Client: The target is NADH-quinone oxidoreductase from unclassified candidate division Zixibacteria, with this sequence: MTSEEIKKIVTEKFPDKLKEAKILGFEPSFIVEKGTVLEVCRFVKESKELSFDLLSCMSGADYPDRFEMVYLLFSFSRKHKMSLKVQLPKDNPEVESATAVWKGADWYEREIAELLGIKFKNHPDLRPLLLPEDWNEGYPLRKDWTGKDFIKMPDVK

The starting design is a 63-residue minibinder: MKKIFSIKDDGYRLELYSLGKFYIARLYDPEGNTVFSKHVSPDKAREIIKNQNFDFFLSLLYR

This is the structural model for those sequences.
Amino acid sequence: MTSEEIKKIVTEKFPDKLKEAKILGFEPSFIVEKGTVLEVCRFVKESKELSFDLLSCMSGADYPDRFEMVYLLFSFSRKHKMSLKVQLPKDNPEVESATAVWKGADWYEREIAELLGIKFKNHPDLRPLLLPEDWNEGYPLRKDWTGKDFIKMPDVK
Amino acid sequence: MKKIFSIKDDGYRLELYSLGKFYIARLYDPEGNTVFSKHVSPDKAREIIKNQNFDFFLSLLYR
């Protein structure tokens, strides 16, 4: 299915809920309100025409005034792509976990939470994946982060 | 975090950082916003540095 065909289906299903966006190599792209994102995710996965059965990648982006979640979606059967963005406030960056739709979201969300500080509601086990358990130097993926490489523990540790 | 690799294409910039045993990648748009960032495995980081290619770097990031 072409980008224009996918765009038509998605925008007709969610009138007034989407804004066009651009992600290099993953078009069509839409900005979706955080309260609607899970519903959009379910629709694009479960639609037989769209069949977005793979969450190819998730990432966070750190803008001066907001965070954004980025969802890169792929359909194995249809061989087509799309992407979603969700804008989040900096003072309480929280969004519903996509693990309800794609189980593959689990590790992406753990990584994003520990590295960027975005919270994922209803994630089954939102615990650290990459950073040391005693990490106290903030969120390394944030643009304003000024921490060093991992500090080696004293020799006895 | 230590920047260990940078490559530009068409106004976009991809950068790779080391953070202890981990690597972090960032994609910057032409306006300088960080629009994509994630952890990168050591094997992927090695291939990124070896290939010196924007599209290769981007494709590994999107997986």

How does it sit?

Consultant: Every structure here, and every gain, loss or tie, is computed rather than measured. The binder's fourth strand lies along the target, its Phe36 against target Cys57, Ser59, Val70 and Leu72. Binder Leu19, Phe22, Ile24 and Arg26 meet target loops carrying Leu130, Pro140, Leu141, Trp145 and Phe150. From the binder's second helix, Phe54, Leu58 and Tyr62 gather around target Leu24.

Client: True or false: changing the binder by Leu19Arg and Ile24Lys weakens binding.

Consultant: True, predicted binding is far weaker. Binder Leu19 originally rests on target Pro140 and Trp145, and binder Ile24 on target Leu141; the mutant has no reliable placement. These greasy surfaces probably suit charged side chains poorly, though neither change is tested alone.

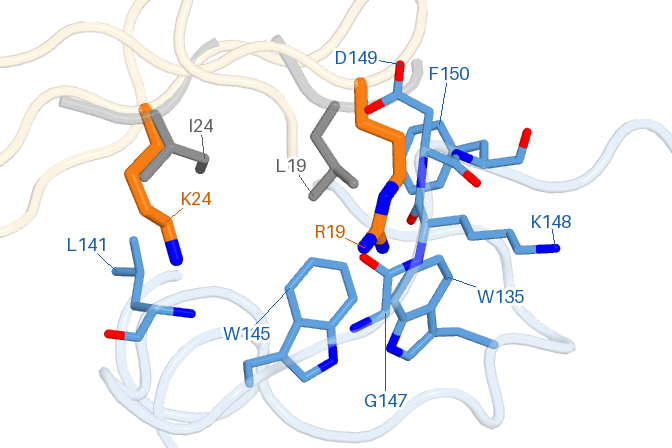
Leu19Arg and Ile24Lys, overlaid on the earlier pose near target Leu141, Trp145 and Phe150, with old side chains gray, new ones orange and target residues blue. Dashes in these pictures mark polar contacts in a single prediction; the text counts only contacts that most of the models share.

Client: Tell me whether Leu19Ile with Phe36Leu binds better or worse than the best design so far.

Consultant: Neither; predicted binding is about equal, so the starting design stays. Binder Ile19 only grazes target Pro140, and binder Leu36 keeps target Ser59 and Val70 but loses Cys57 and Leu72. A new backbone hydrogen bond from binder Ser37 to target Gly60 may offset the thinner packing.

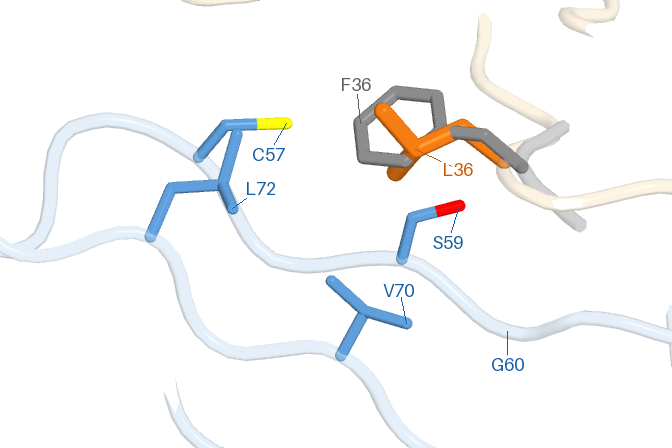
Phe36Leu beside target Cys57, Ser59, Val70 and Leu72.

Client: A basic question: what do Lys2Leu and Leu61Phe do to affinity?

Consultant: They reduce predicted affinity sharply. Binder Lys2 has no lasting target contact and Leu61 merely brushes target Cys57, so the contacts don't explain why the mutant cannot be placed with confidence. The bulkier ring might crowd its surroundings.

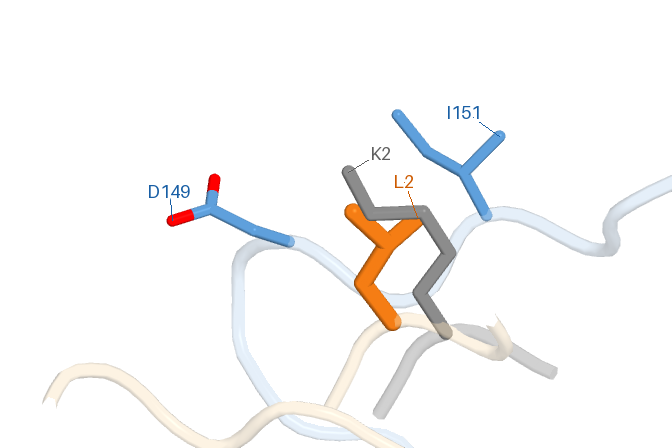
Lys2Leu near target Asp149 and Ile151.

Client: Pick the word for binding with Ile24Arg and Ser37Ala: stronger or weaker?

Consultant: Weaker, by a wide predicted margin. Both original binder residues touch target Leu141, and no convincing complex emerges after the changes. This is again a positive charge at binder position 24, which may suit that leucine badly, but the alanine's share is unresolved.

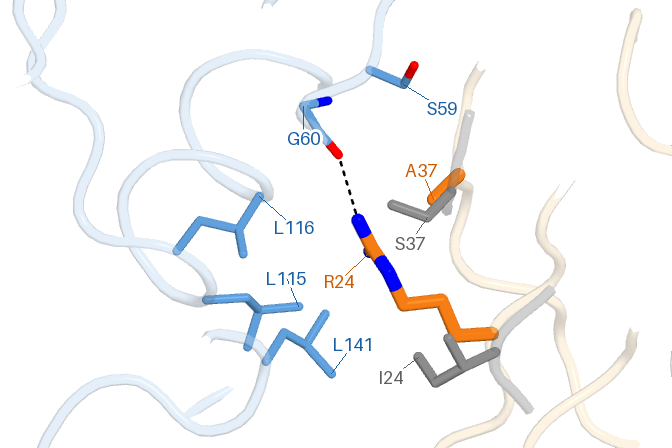
Ile24Arg and Ser37Ala with target Ser59, Gly60, Leu115 and Leu141.

Client: Is the mutant with Asn33Leu and Tyr62Ile going to bind worse?

Consultant: Yes, far worse in the prediction, with no dependable pose. Binder Asn33 normally touches target Tyr63. Binder Tyr62 lies against target Leu24, Phe26 and Leu72 and hydrogen-bonds to that Leu24's backbone. Isoleucine has neither the ring nor the hydroxyl, a plausible part of the loss.

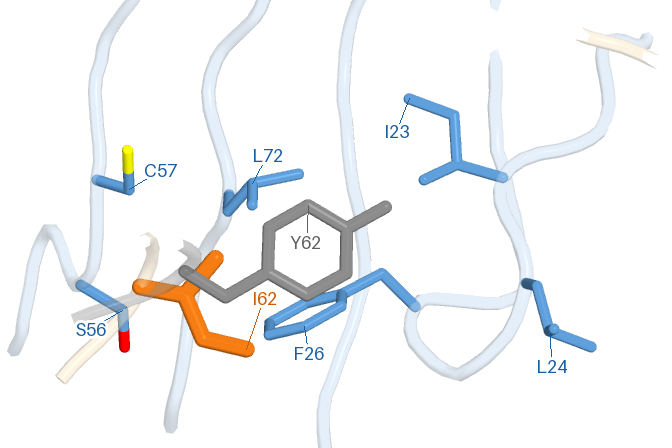
Tyr62Ile among target Leu24, Phe26, Ser56 and Leu72.

Client: Is Phe22Gly with Leu58Met harmful or helpful?

Consultant: Very harmful to predicted binding, apparently. Binder Phe22 covers target Leu130 and Phe150, and binder Leu58 meets target Leu24, whereas the mutant finds no clear seat. Glycine removes the side chain and may loosen the strand, though methionine could contribute too.

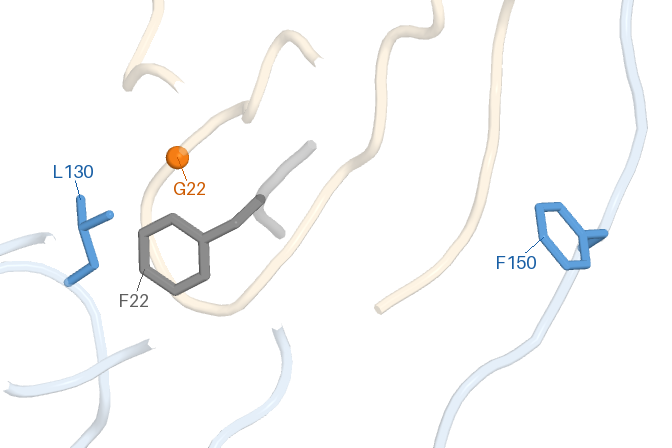
Phe22Gly beside target Leu130 and Phe150.

Client: True or false: Ile24Leu with His39Arg makes a weaker binder.

Consultant: True, it is predicted to be far weaker. Beforehand, binder Ile24 touches target Leu141, while binder His39 rests on target Glu111 and Leu130. The mutant's placement is uncertain, and the contacts offer no clear reason: leucine stays hydrophobic, and arginine could complement the glutamate.

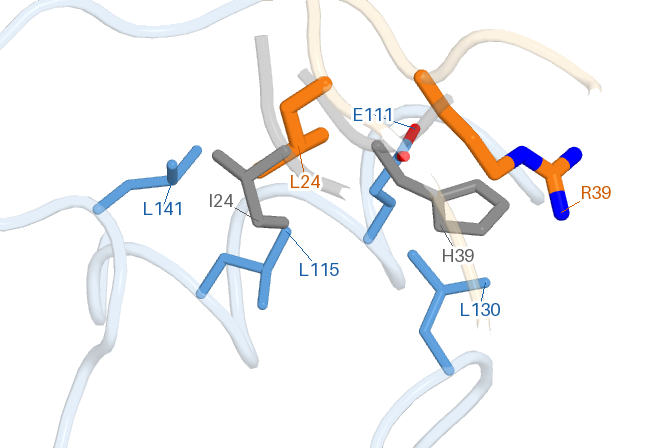
Ile24Leu and His39Arg with target Glu111, Leu115, Leu130 and Leu141.

Client: Tell me whether Ile24Leu with Lys38Arg leaves binding better or worse.

Consultant: Better, as modelled, and this becomes the best design so far. Binder Leu24 keeps target Leu141 and also reaches Leu115, while binder Arg38 touches target Cys57 as the lysine did. Binder Ser37 gains a backbone hydrogen bond with target Gly60. Leucine may fill the hydrophobic patch more fully, but the credit belongs to the pair.

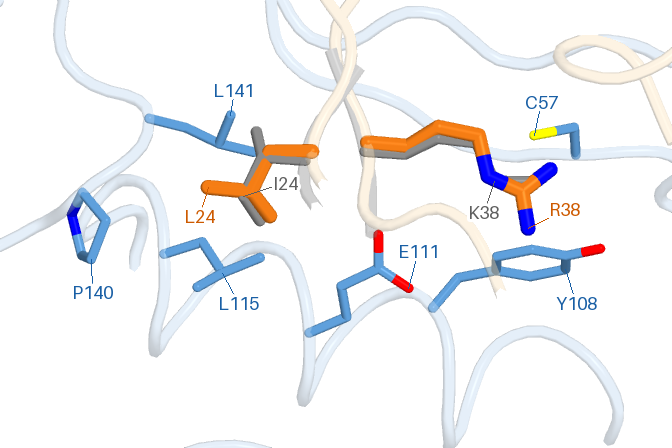
Ile24Leu and Lys38Arg with target Cys57, Leu115 and Leu141.

Client: What do Arg26Gln and Val35Asn do to that design's affinity?

Consultant: They reduce it, by the prediction. Binder Arg26 hydrogen-bonds to the backbone of target Pro140, Leu141 and Arg142; the shorter glutamine scarcely reaches Leu141. Binder Asn35 trades packing on target Tyr63 for a hydrogen bond, while binder Thr34 and Ser37 lose their bonds to target Asp62 and Gly60. The new bond probably cannot repay those losses.

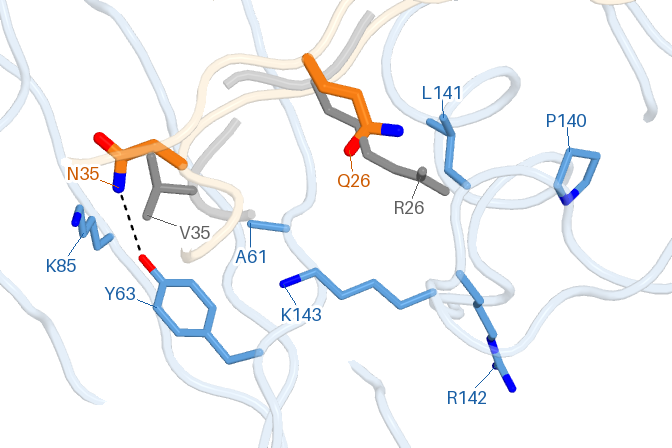
Arg26Gln and Val35Asn with target Tyr63, Pro140, Leu141 and Arg142.

Client: Pick one for Tyr23Leu with Leu61Ile: stronger or weaker?

Consultant: Weaker, as computed. Binder position 23 has no regular target contact either way, and position 61 still just skims target Cys57. The backbone bond between binder Ser37 and target Gly60 disappears, so the effect may be indirect, through the binder's own packing.

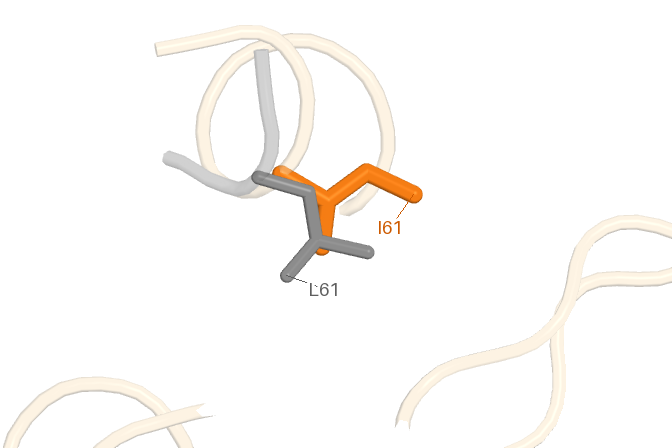
Leu61Ile, with no target residue near enough to draw.

Client: Is the Val40Ile mutant going to bind worse?

Consultant: No, it is expected to bind about equally, and it isn't kept. Neither side chain in this binder loop holds a contact with the target. Binder Ser37 again loses its backbone bond to target Gly60, so that loss alone need not be costly.

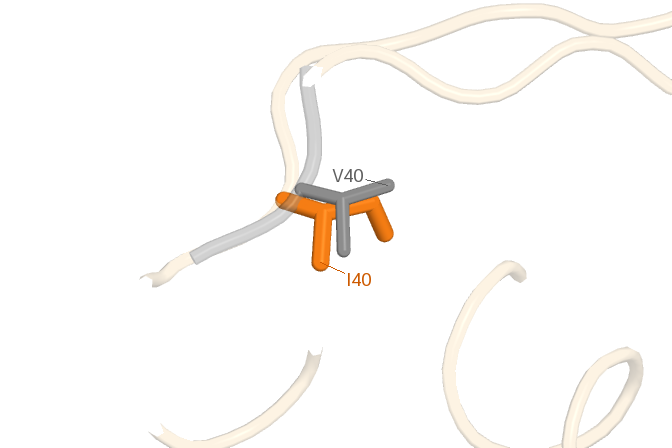
Val40Ile, with no target residue within drawing range.

Client: Are Arg46Phe and Leu58Glu harmful or helpful?

Consultant: Apparently very harmful to modelled binding, leaving no trustworthy pose. Binder Arg46 has no steady partner on the target, but Leu58 leans on target Leu24. Burying glutamate against that leucine is probably unfavorable, although the phenylalanine might also disturb the binder.

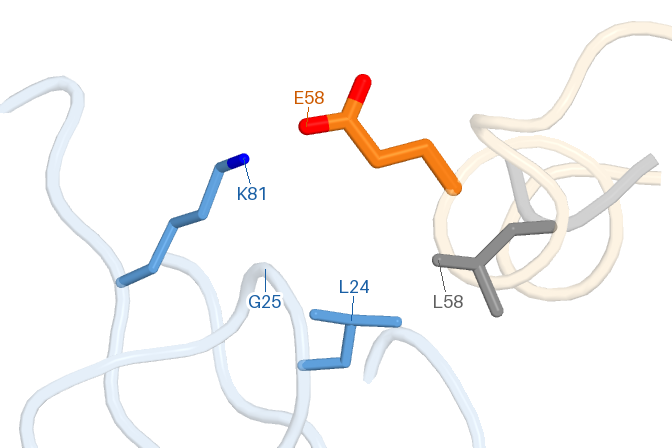
Leu58Glu, overlaid on the earlier pose near target Leu24, Gly25 and Lys81.

Client: True or false: Thr34Asn with Tyr62Ile weakens binding.

Consultant: True, predicted binding falls steeply, and the pose shifts. Binder Ile62 retains target Phe26, Leu72 and Ser56 but loses both packing and hydrogen bonding with target Leu24. Binder Asn34 loses the backbone pairing with target Asp62. Binder Arg38 picks up target Tyr108, but other contacts slip. Both Tyr62Ile mutants fare badly, which implicates that change without isolating it.

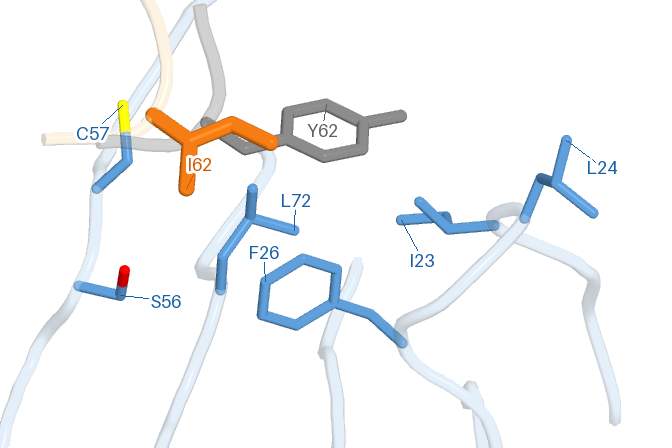
Tyr62Ile beside target Leu24, Phe26, Ser56 and Leu72.

Client: Tell me whether Phe54Asn binds better or worse than the best design so far.

Consultant: Far worse, the prediction says. Binder Phe54 sits against target Leu24, and with a small polar asparagine the binder has no assured position. This change stands alone, so the ring evidently matters, probably by covering that leucine and perhaps by supporting the binder's fold.

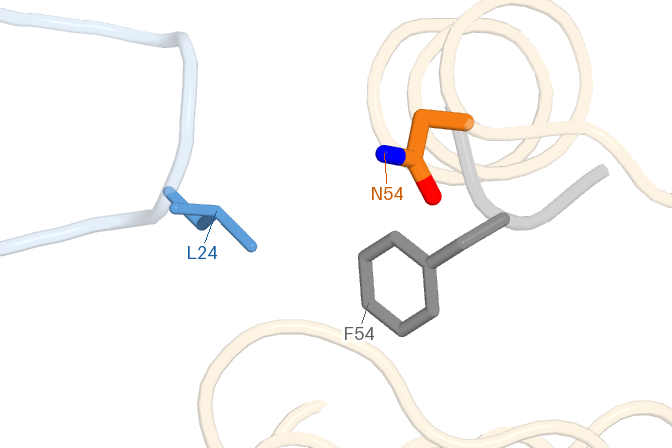
Phe54Asn, overlaid on the earlier pose beside target Leu24.

Client: What happens to affinity with Thr34Ile and Ser37Ala?

Consultant: Predicted affinity rises, and both changes are carried forward. Binder Ile34 keeps the backbone pairing with target Asp62 and adds packing against target Lys143. Binder Ala37 gives up the hydroxyl's bond to target Gly60 but keeps its backbone bonds to Ser59 and Gly60 and its contact with Leu141. The pair may help by adding nonpolar surface while preserving the strand pairing.

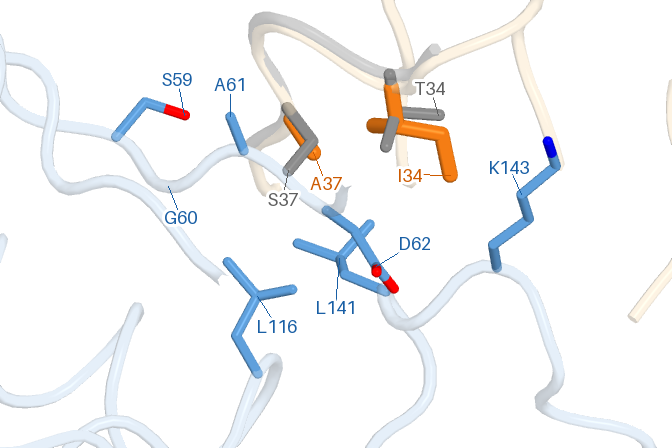
Thr34Ile and Ser37Ala with target Ser59, Gly60, Asp62, Leu141 and Lys143.

Client: Pick the word for the Phe22Leu mutant's binding: stronger or weaker?

Consultant: Stronger, as predicted, making it the best design so far. In the preceding design, binder Phe22 touches only target Leu130; leucine touches Leu131 as well. Its branched shape probably fits those leucines better than a flat ring, while supplying the hydrophobic bulk that glycine lacks.

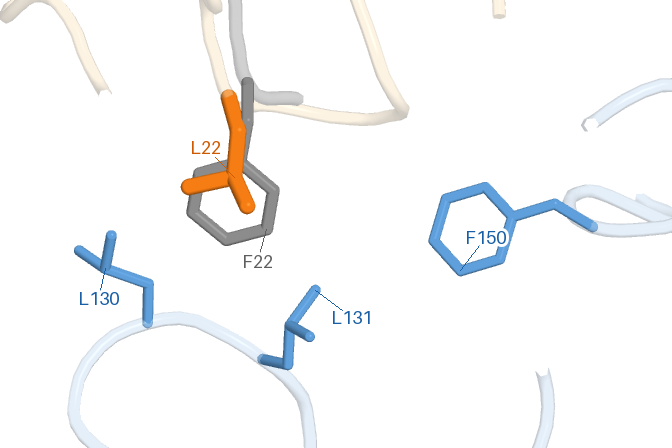
Phe22Leu beside target Leu130, Leu131 and Phe150.

Client: Is the mutant with Gly32Asp and His39Arg going to bind worse?

Consultant: No, about equally in the prediction, so neither change is kept. Binder Asp32 adds a salt bridge to target Lys143. Binder Arg39 forms another with target Glu111 but loses the backbone hydrogen bond to it. The cost of shedding water may cancel the attraction. Arginine is tolerated here, so its earlier poor showing seems to depend on context.

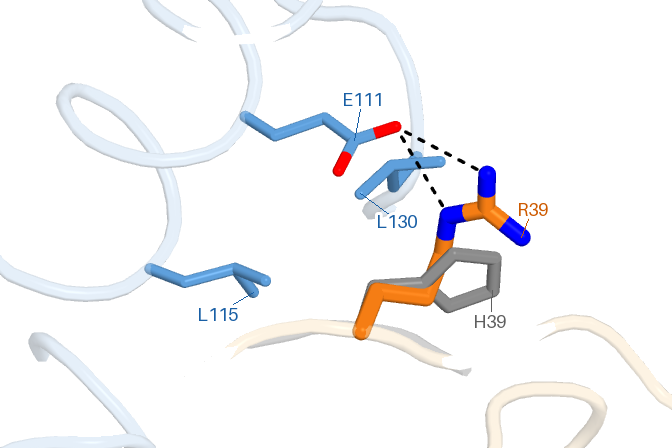
His39Arg beside target Glu111, Leu115 and Leu130.

Client: Which design comes out best overall?

Consultant: The one carrying Phe22Leu, Ile24Leu, Thr34Ile, Ser37Ala and Lys38Arg. It is predicted to bind far better than the start, with a confidently modelled interface. Its sequence is: MKKIFSIKDDGYRLELYSLGKLYLARLYDPEGNIVFARHVSPDKAREIIKNQNFDFFLSLLYR

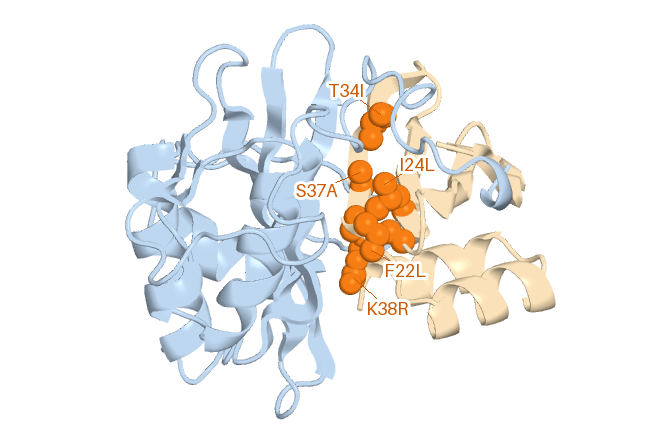
The whole final complex, with the target pale blue, the binder pale orange and side chains that differ from the start as orange spheres.

Client: What does this target want from a binder?

Consultant: The predictions favor a strand that hydrogen-bonds through its backbone to target Ser59, Gly60 and Asp62, flanked by hydrophobic packing. On that binder strand, Ile34 and Ala37 work well together, and position 36 takes phenylalanine or, apparently, leucine. They also favor binder Leu22 against target Leu130 and Leu131, and binder Leu24, introduced with Arg38, against target Leu115 and Leu141. Binder position 26 seems to need a long hydrogen-bond donor such as arginine, while binder Phe54, Leu58 and Tyr62 supply large, mostly nonpolar side chains around target Leu24.

They argue against a small polar residue at binder position 54 and, less firmly because the changes come in pairs, against charges at 19, 24 or 58, glycine at 22 and isoleucine at 62. Extra salt bridges bring no clear predicted gain; the improvements come with added nonpolar contact and intact backbone pairing.